Designing a minibinder against a DUF2007 domain

How does a protein grip a surface that is partly greasy and partly polar? This site, on a DUF2007 domain-containing protein from Micromonosporaceae, is mostly helical and sets aliphatic side chains among serines, threonines and acids. A binder must cover the hydrocarbon while compensating any polar group it takes away from water.

Target sequence: MSNQTVPVASVSSRTEADIVAGLLRSAGIDALVSADDAGGEIGSFQLEGVSVLVAPADEAEARQILADSTS

Starting binder, 91 residues: MPESPEERLLRLVGSEEHKRLVRIFVRFIENPKTSEKAIEDFYFNFRQAVLELIEEMKREGGDEEAVEELLALLEIIEEEFRTVMRRRRRQ

Backbone model:
């Protein structure tokens, strides 16, 4: 029962989302992958988005780890 | 100038999505702050995700060249993983 999550990444494929979530988990952060349409209000041009979600308390650390690995 | 592991791996893949996966892999495992356990856990997660992608591409009648690129990627990331782990385990 999780009633709070925040997105820290939004990617176009499940493979990339799984890898990003796995990276966070390897660093000790619980992460969830959501295949729901994360940007579903962008009209008819929206491709399905895949979000990586963490608890709010982990957001800052997760974003730092991702910045170190993706930029 | 010698070619970095990142540059070498990026030449194996053609799509921007696959290039992003390579960057994530190399930068995480080569970061000196990343623990040995985190590198090991991530390597097996990364490997599994790429294997699943390959199987999905084969089921969908995917581009054989892209499949071969990903298979070659798996071989080189294993080599890099072993090199990094050997280095870490000596310390």
């Amino acid at each position: 029962m999780s009633n709070q999550t925040v997105p820290v990444a939004s990617v176009s494929s499940r493979t990339e989302a799984d890898i990003v979530a796995g990276l966070l988990r390897s660093a000790g952060i619980d992460a969830l992958v959501s295949a729901d349409d994360a940007g579903g209000e962008i009209g008819s041009f929206q491709l399905e988005g895949v979000s990586v979600l963490v608890a709010p308390a982990d957001e800052a650390e997760a974003r730092q780890i991702l910045a170190d690995s993706t930029s | 100038m010698p070619e970095s592991p990142e540059e070498r791996l990026l030449r194996l893949v053609g799509s921007e999505e696959h290039k992003r996966l390579v960057r994530i892999f190399v930068r995480f495992i080569e970061n000196p702050k990343t623990s040995e356990k985190a590198i090991e856990d991530f390597y097996f997660n990364f490997r599994q995700a790429v294997l699943e992608l390959i199987e999905e591409m084969k089921r969908e009648g995917g581009d054989e060249e892209a499949v071969e690129e990903l298979l070659a990627l798996l071989e080189i990331i294993e080599e890099e993983f072993r090199t990094v782990m050997r280095r870490r385990r000596r310390q």

All structures and binding effects here come from computation, and none has been measured in a laboratory. The binder meets the site with its second and third helices. Each step mutates the running best and is judged against it; residues belong to the binder unless identified as the target's.

1. With E17Q/A49Y, does the binder become less sticky toward the target? Result: yes, much less, by prediction. In the starting design, Glu17 hydrogen-bonds to target Ser13, though close to the like charge of target Glu16, and Ala49 rests against target Ile19. The variant cannot be placed reliably, so its contacts are unknown. Tyrosine may be too bulky for alanine's place, but either mutation could be responsible.

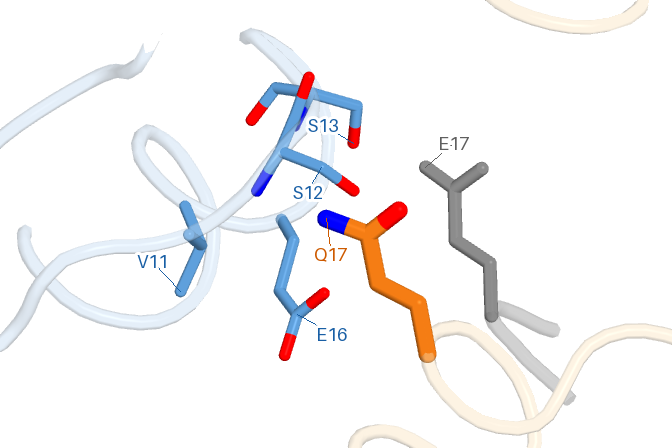
E17Q laid onto the earlier design's pose near target Val11, Ser12, Ser13 and Glu16, with the old side chain gray, the new one orange and target residues blue. Here and below, any dashes link polar atoms that lie close in one sampled model; the discussion ignores those that don't recur across predictions.

2. Should we expect A49V/L53H to leave binding intact, or change it? Result: change it, for the better, in the model. Where Ala49 reached only target Ile19, Val49 also meets target Thr15 and Asp18. His53 keeps leucine's packing against target Thr15 and adds a hydrogen bond to it. Fuller packing and a polar partner for the threonine may both help. This variant becomes the running best.

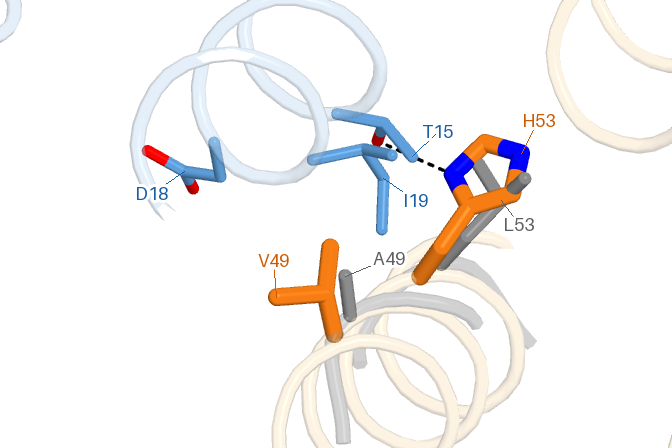
A49V and L53H beside target Thr15, Asp18 and Ile19.

3. Would you keep L21V/E40I or drop it? Result: drop it; predicted binding suffers. Val21 touches target Glu16 and Ile19 just as Leu21 does, and position 40 has no lasting contact in either form. Elsewhere, Phe28 leaves target Ser69 while Phe42 gains target Gly22. The shorter valine may fill its space less well, but the contacts give no clear cause.

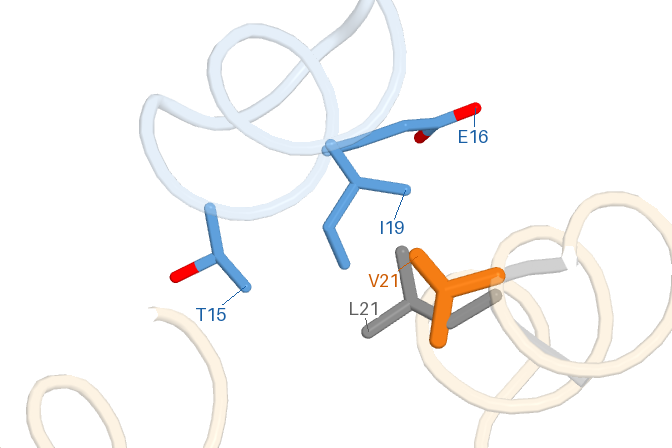
L21V with target Thr15, Glu16 and Ile19.

4. A quick check on L21V/R27H: gain, loss, or wash? Result: a large predicted loss. Val21 again keeps leucine's partners. His27 lies against target Ser69, as Arg27 does, and adds a hydrogen bond to its backbone. However, Arg20 loses its hydrogen bond to target Ser12, and Ala38 parts from target Ser26. A new bond in one place need not improve the whole interface.

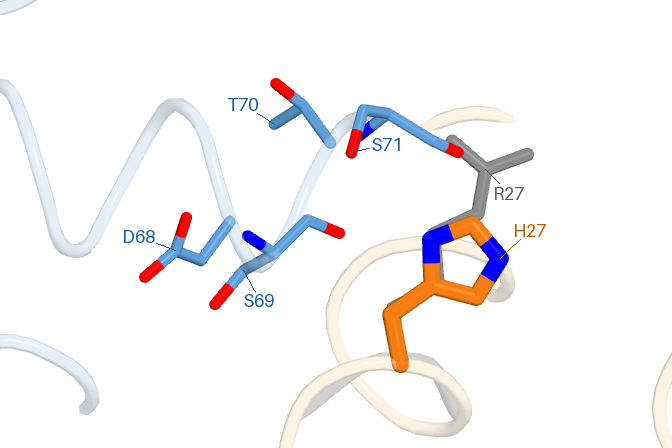
R27H with target Asp68, Ser69, Thr70 and Ser71.

5. Would you expect L21V/V22L to destabilise the complex? Result: yes, it is predicted to be much less stable. Position 21 keeps its partners and position 22 stays off the target, but Phe28 and Ala38 lose their contacts with target Ser69 and Ser26, respectively. Suspicion falls on the recurring Val21, since branching at the beta carbon suits a helix less well, though it is never tested alone.

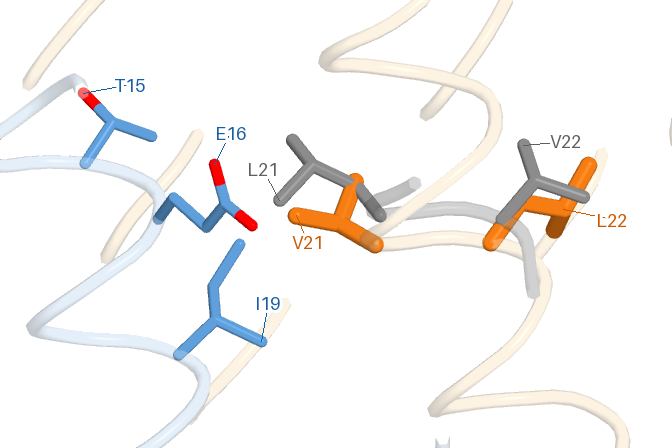
L21V and V22L, shown with target Thr15, Glu16 and Ile19.

6. Does V49A/H53E make the binder less sticky? Result: yes, less sticky, as computed. Ala49 gives up target Thr15 and Asp18, retaining only Ile19. Glu53 still touches target Thr15 but lacks histidine's hydrogen bond, and it brings negative charge toward an already acidic region. Both local gains of step 2 vanish together, so their separate worth remains unknown.

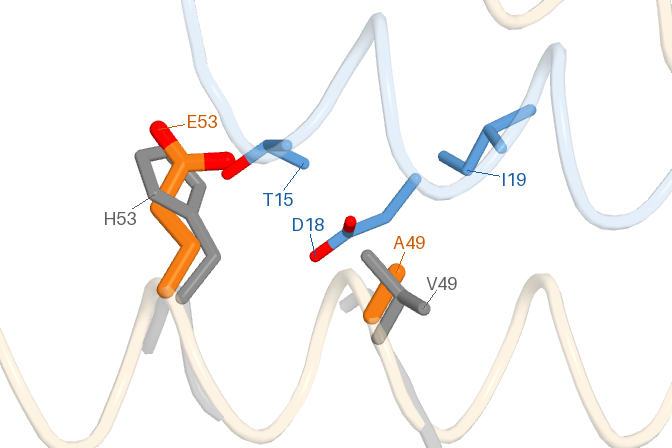
V49A and H53E beside target Thr15, Asp18 and Ile19.

7. Should I24S/A38S leave binding intact, or change it? Result: change it, greatly for the worse, the model predicts. Ile24 skims a largely nonpolar stretch including target Ile19, Val20 and Leu23, while Ala38 sits against target Ser26. No dependable bound structure emerges for the serine variant. Removing hydrocarbon and introducing hydroxyls that need partners is a plausible cost.

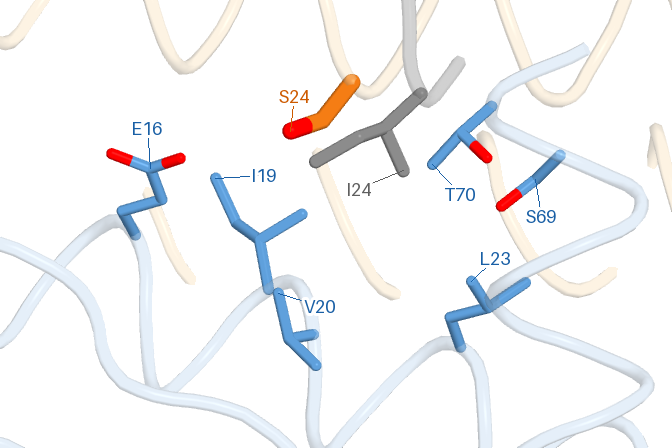
I24S with target Glu16, Ile19, Val20, Leu23, Ser69 and Thr70.

8. Is E17S/R20H one to keep or drop? Result: drop it; modelled binding weakens. Ser17 scarcely reaches target Ser13, so glutamate's hydrogen bond disappears. Arg20 offers a salt bridge and packing with target Glu16, plus a hydrogen bond to target Ser12; His20 manages only a hydrogen bond to that glutamate. Shorter and mostly uncharged, histidine seems a poor substitute beside an acid.

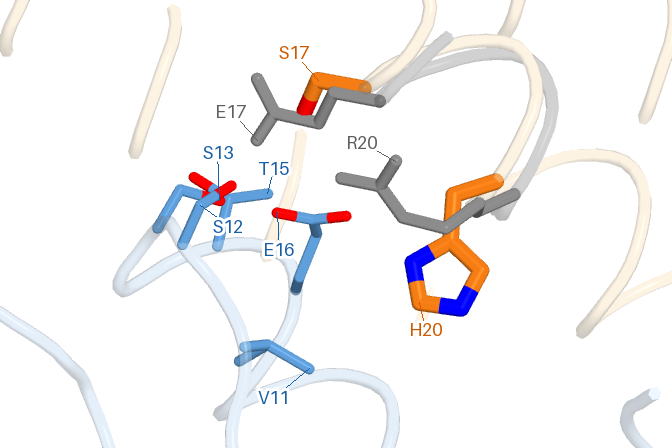
R20H and E17S with target Val11, Ser12, Ser13, Thr15 and Glu16.

9. What about R27H/H53F: gain, loss, or wash? Result: a heavy loss, by prediction. His27 again adds a hydrogen bond to the backbone of target Ser69. Phe53 only brushes target Thr15, and its ring has no nitrogen to make the hydrogen bond that His53 supplies. That may contribute, as may Arg20 losing its bond to target Ser12.

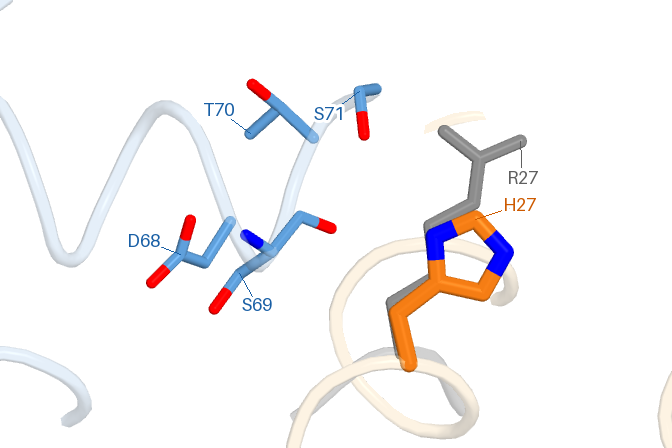
R27H beside target Asp68, Ser69, Thr70 and Ser71.

10. Would E17G/A38L destabilise the complex? Result: yes, severely, according to the model. Glycine removes the side chain that bonds to target Ser13 and tends to loosen helices. Leucine asks for more room where Ala38 lies against target Ser26. With no trustworthy placement of this variant, both explanations remain conjecture.

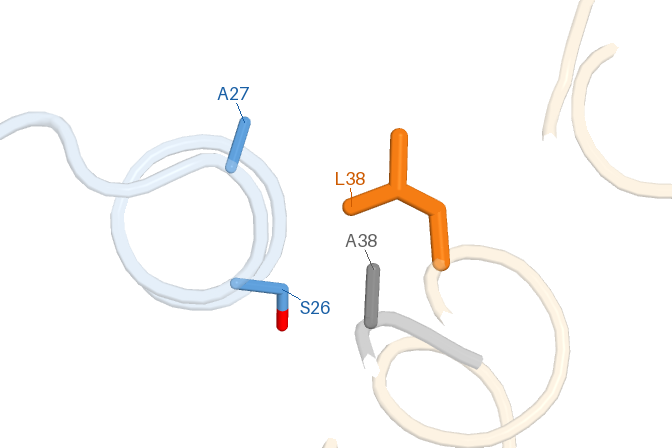
A38L with target Ser26 and Ala27.

11. With A38H/N45H, does the binder lose stickiness? Result: yes, a great deal in the prediction. His38 extends alanine's contact with target Ser26 to target Ala27. Where Asn45 only grazes the surface, His45 meets target Gly22 and hydrogen-bonds to the backbone of target Asp18. These added contacts do not explain the decline; perhaps burying the polar rings costs more than it returns.

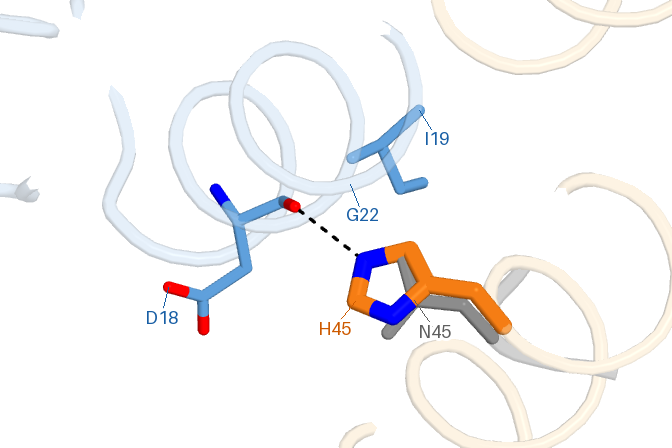
N45H with target Asp18, Ile19 and Gly22.

12. Should we expect V22L/I24L to leave binding intact, or change it? Result: change it, for the better, as computed. Ile24 makes only glancing contacts, whereas Leu24 settles against target Leu23 and Ser69, even as Arg20 loses its bond to target Ser12. Position 22 remains off the target. Branching farther from the backbone may improve the fit at 24 and favor the helix at both positions, though the credit cannot be divided. This variant becomes the running best.

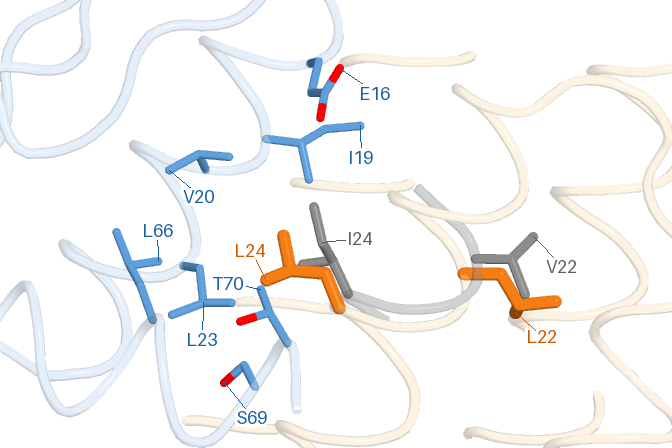
I24L and V22L with target Glu16, Ile19, Val20, Leu23, Leu66, Ser69 and Thr70.

13. On this new background, would you keep L21V/R27H or drop it? Result: drop it; predicted binding suffers badly. Val21 retains target Glu16 and Ile19. Arg27 now lies along target Ser69 and Ser71 and bonds to the backbone of Ser71; His27 preserves all this and also bonds to the backbone of Ser69. The outcome echoes step 4, and the contacts do not account for it.

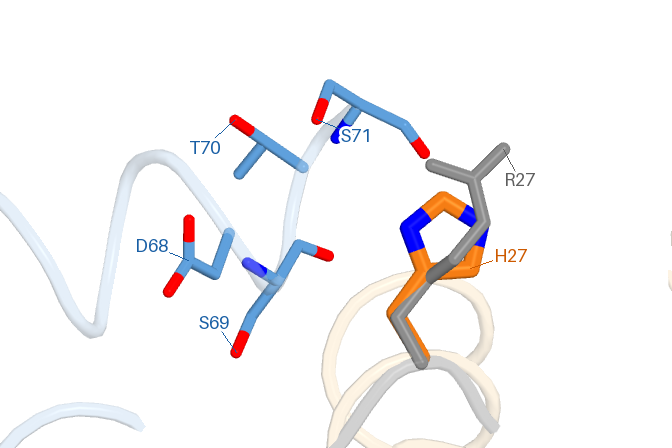
R27H alongside target Asp68, Ser69, Thr70 and Ser71.

14. A quick check on R23Q/V49H: gain, loss, or wash? Result: a large computed loss. Position 23 is marginal, hardly touching target Ser69 as either arginine or glutamine. The clearer change is that His49 keeps only target Asp18, abandoning valine's contacts with target Thr15 and Ile19. A polar ring probably fits this spot less well than compact hydrocarbon.

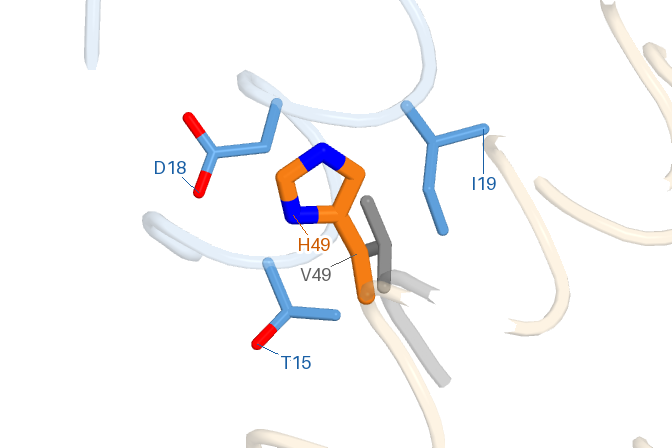
V49H with target Thr15, Asp18 and Ile19.

15. Would you expect E17M/V49T to destabilise the complex? Result: yes, the predicted complex is far less stable. Met17 rests on target Glu16 and removes the like-charge pairing, but forfeits the hydrogen bond to target Ser13. Thr49 holds target Thr15 and Ile19 yet loses Asp18. Threonine is shaped much like valine, so trading a methyl for a hydroxyl may matter, as may the lost bond.

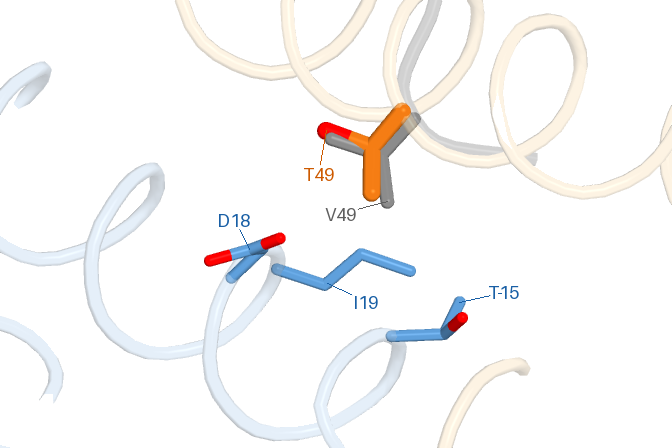
V49T with target Thr15, Asp18 and Ile19.

16. Does F28Y/F42E leave the binder less sticky? Result: yes, less sticky, by prediction. Tyr28 still packs against target Leu23, reaches target Ile65, and hydrogen-bonds to target Ser26 and the backbone of target Leu23 and Ala27. Glu42 stays on target Leu23 and bonds to its backbone, but loses phenylalanine's contacts with target Ile19, Gly22 and Ser26. His53 also loses its bond to target Thr15. The new bonds probably cannot repay replacing an aromatic ring with a charge over this greasy patch.

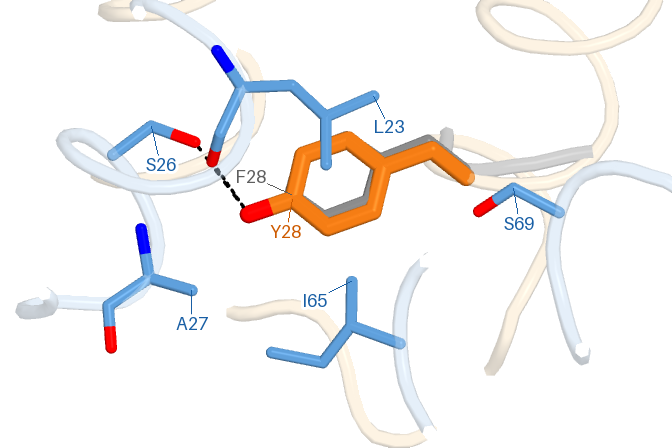
F28Y with target Leu23, Ser26, Ala27, Ile65 and Ser69.

The overall best is the design from step 12, carrying V22L/I24L/A49V/L53H. It is predicted to bind far better than the starting design, and its interface is modelled with confidence.

Final sequence: MPESPEERLLRLVGSEEHKRLLRLFVRFIENPKTSEKAIEDFYFNFRQVVLEHIEEMKREGGDEEAVEELLALLEIIEEEFRTVMRRRRRQ

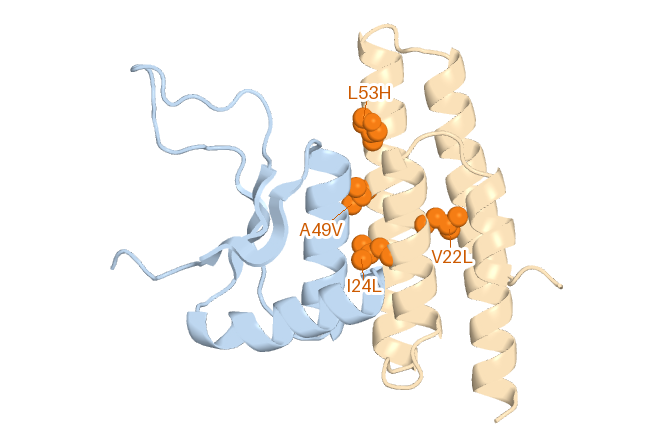
The whole final complex, with the target pale blue, the binder pale orange and side chains that differ from the start as orange spheres.

What, then, does this target want? Because the mutations come in pairs, preferences at single positions are inferences. The predictions favor a nonpolar center, with the binder's Leu21, Leu24, Phe28, Phe42 and Phe46 covering target Ile19 and Leu23. They favor compact valine at 49, spanning target Thr15, Asp18 and Ile19, and small alanine at 38 against target Ser26. Leu22 accompanies these without touching the target.

Around that center, they favor polar side chains that reach a partner: Glu17 for target Ser13, Arg20 for target Glu16, Arg27 for the backbone of target Ser71, and His53 for target Thr15. They disfavor variants with valine at 21, histidine at 27, larger or polar residues at 38 and 49, serine at 24 or a charge at 42. Above all, they suggest that extra hydrogen bonds are a poor trade for close nonpolar packing.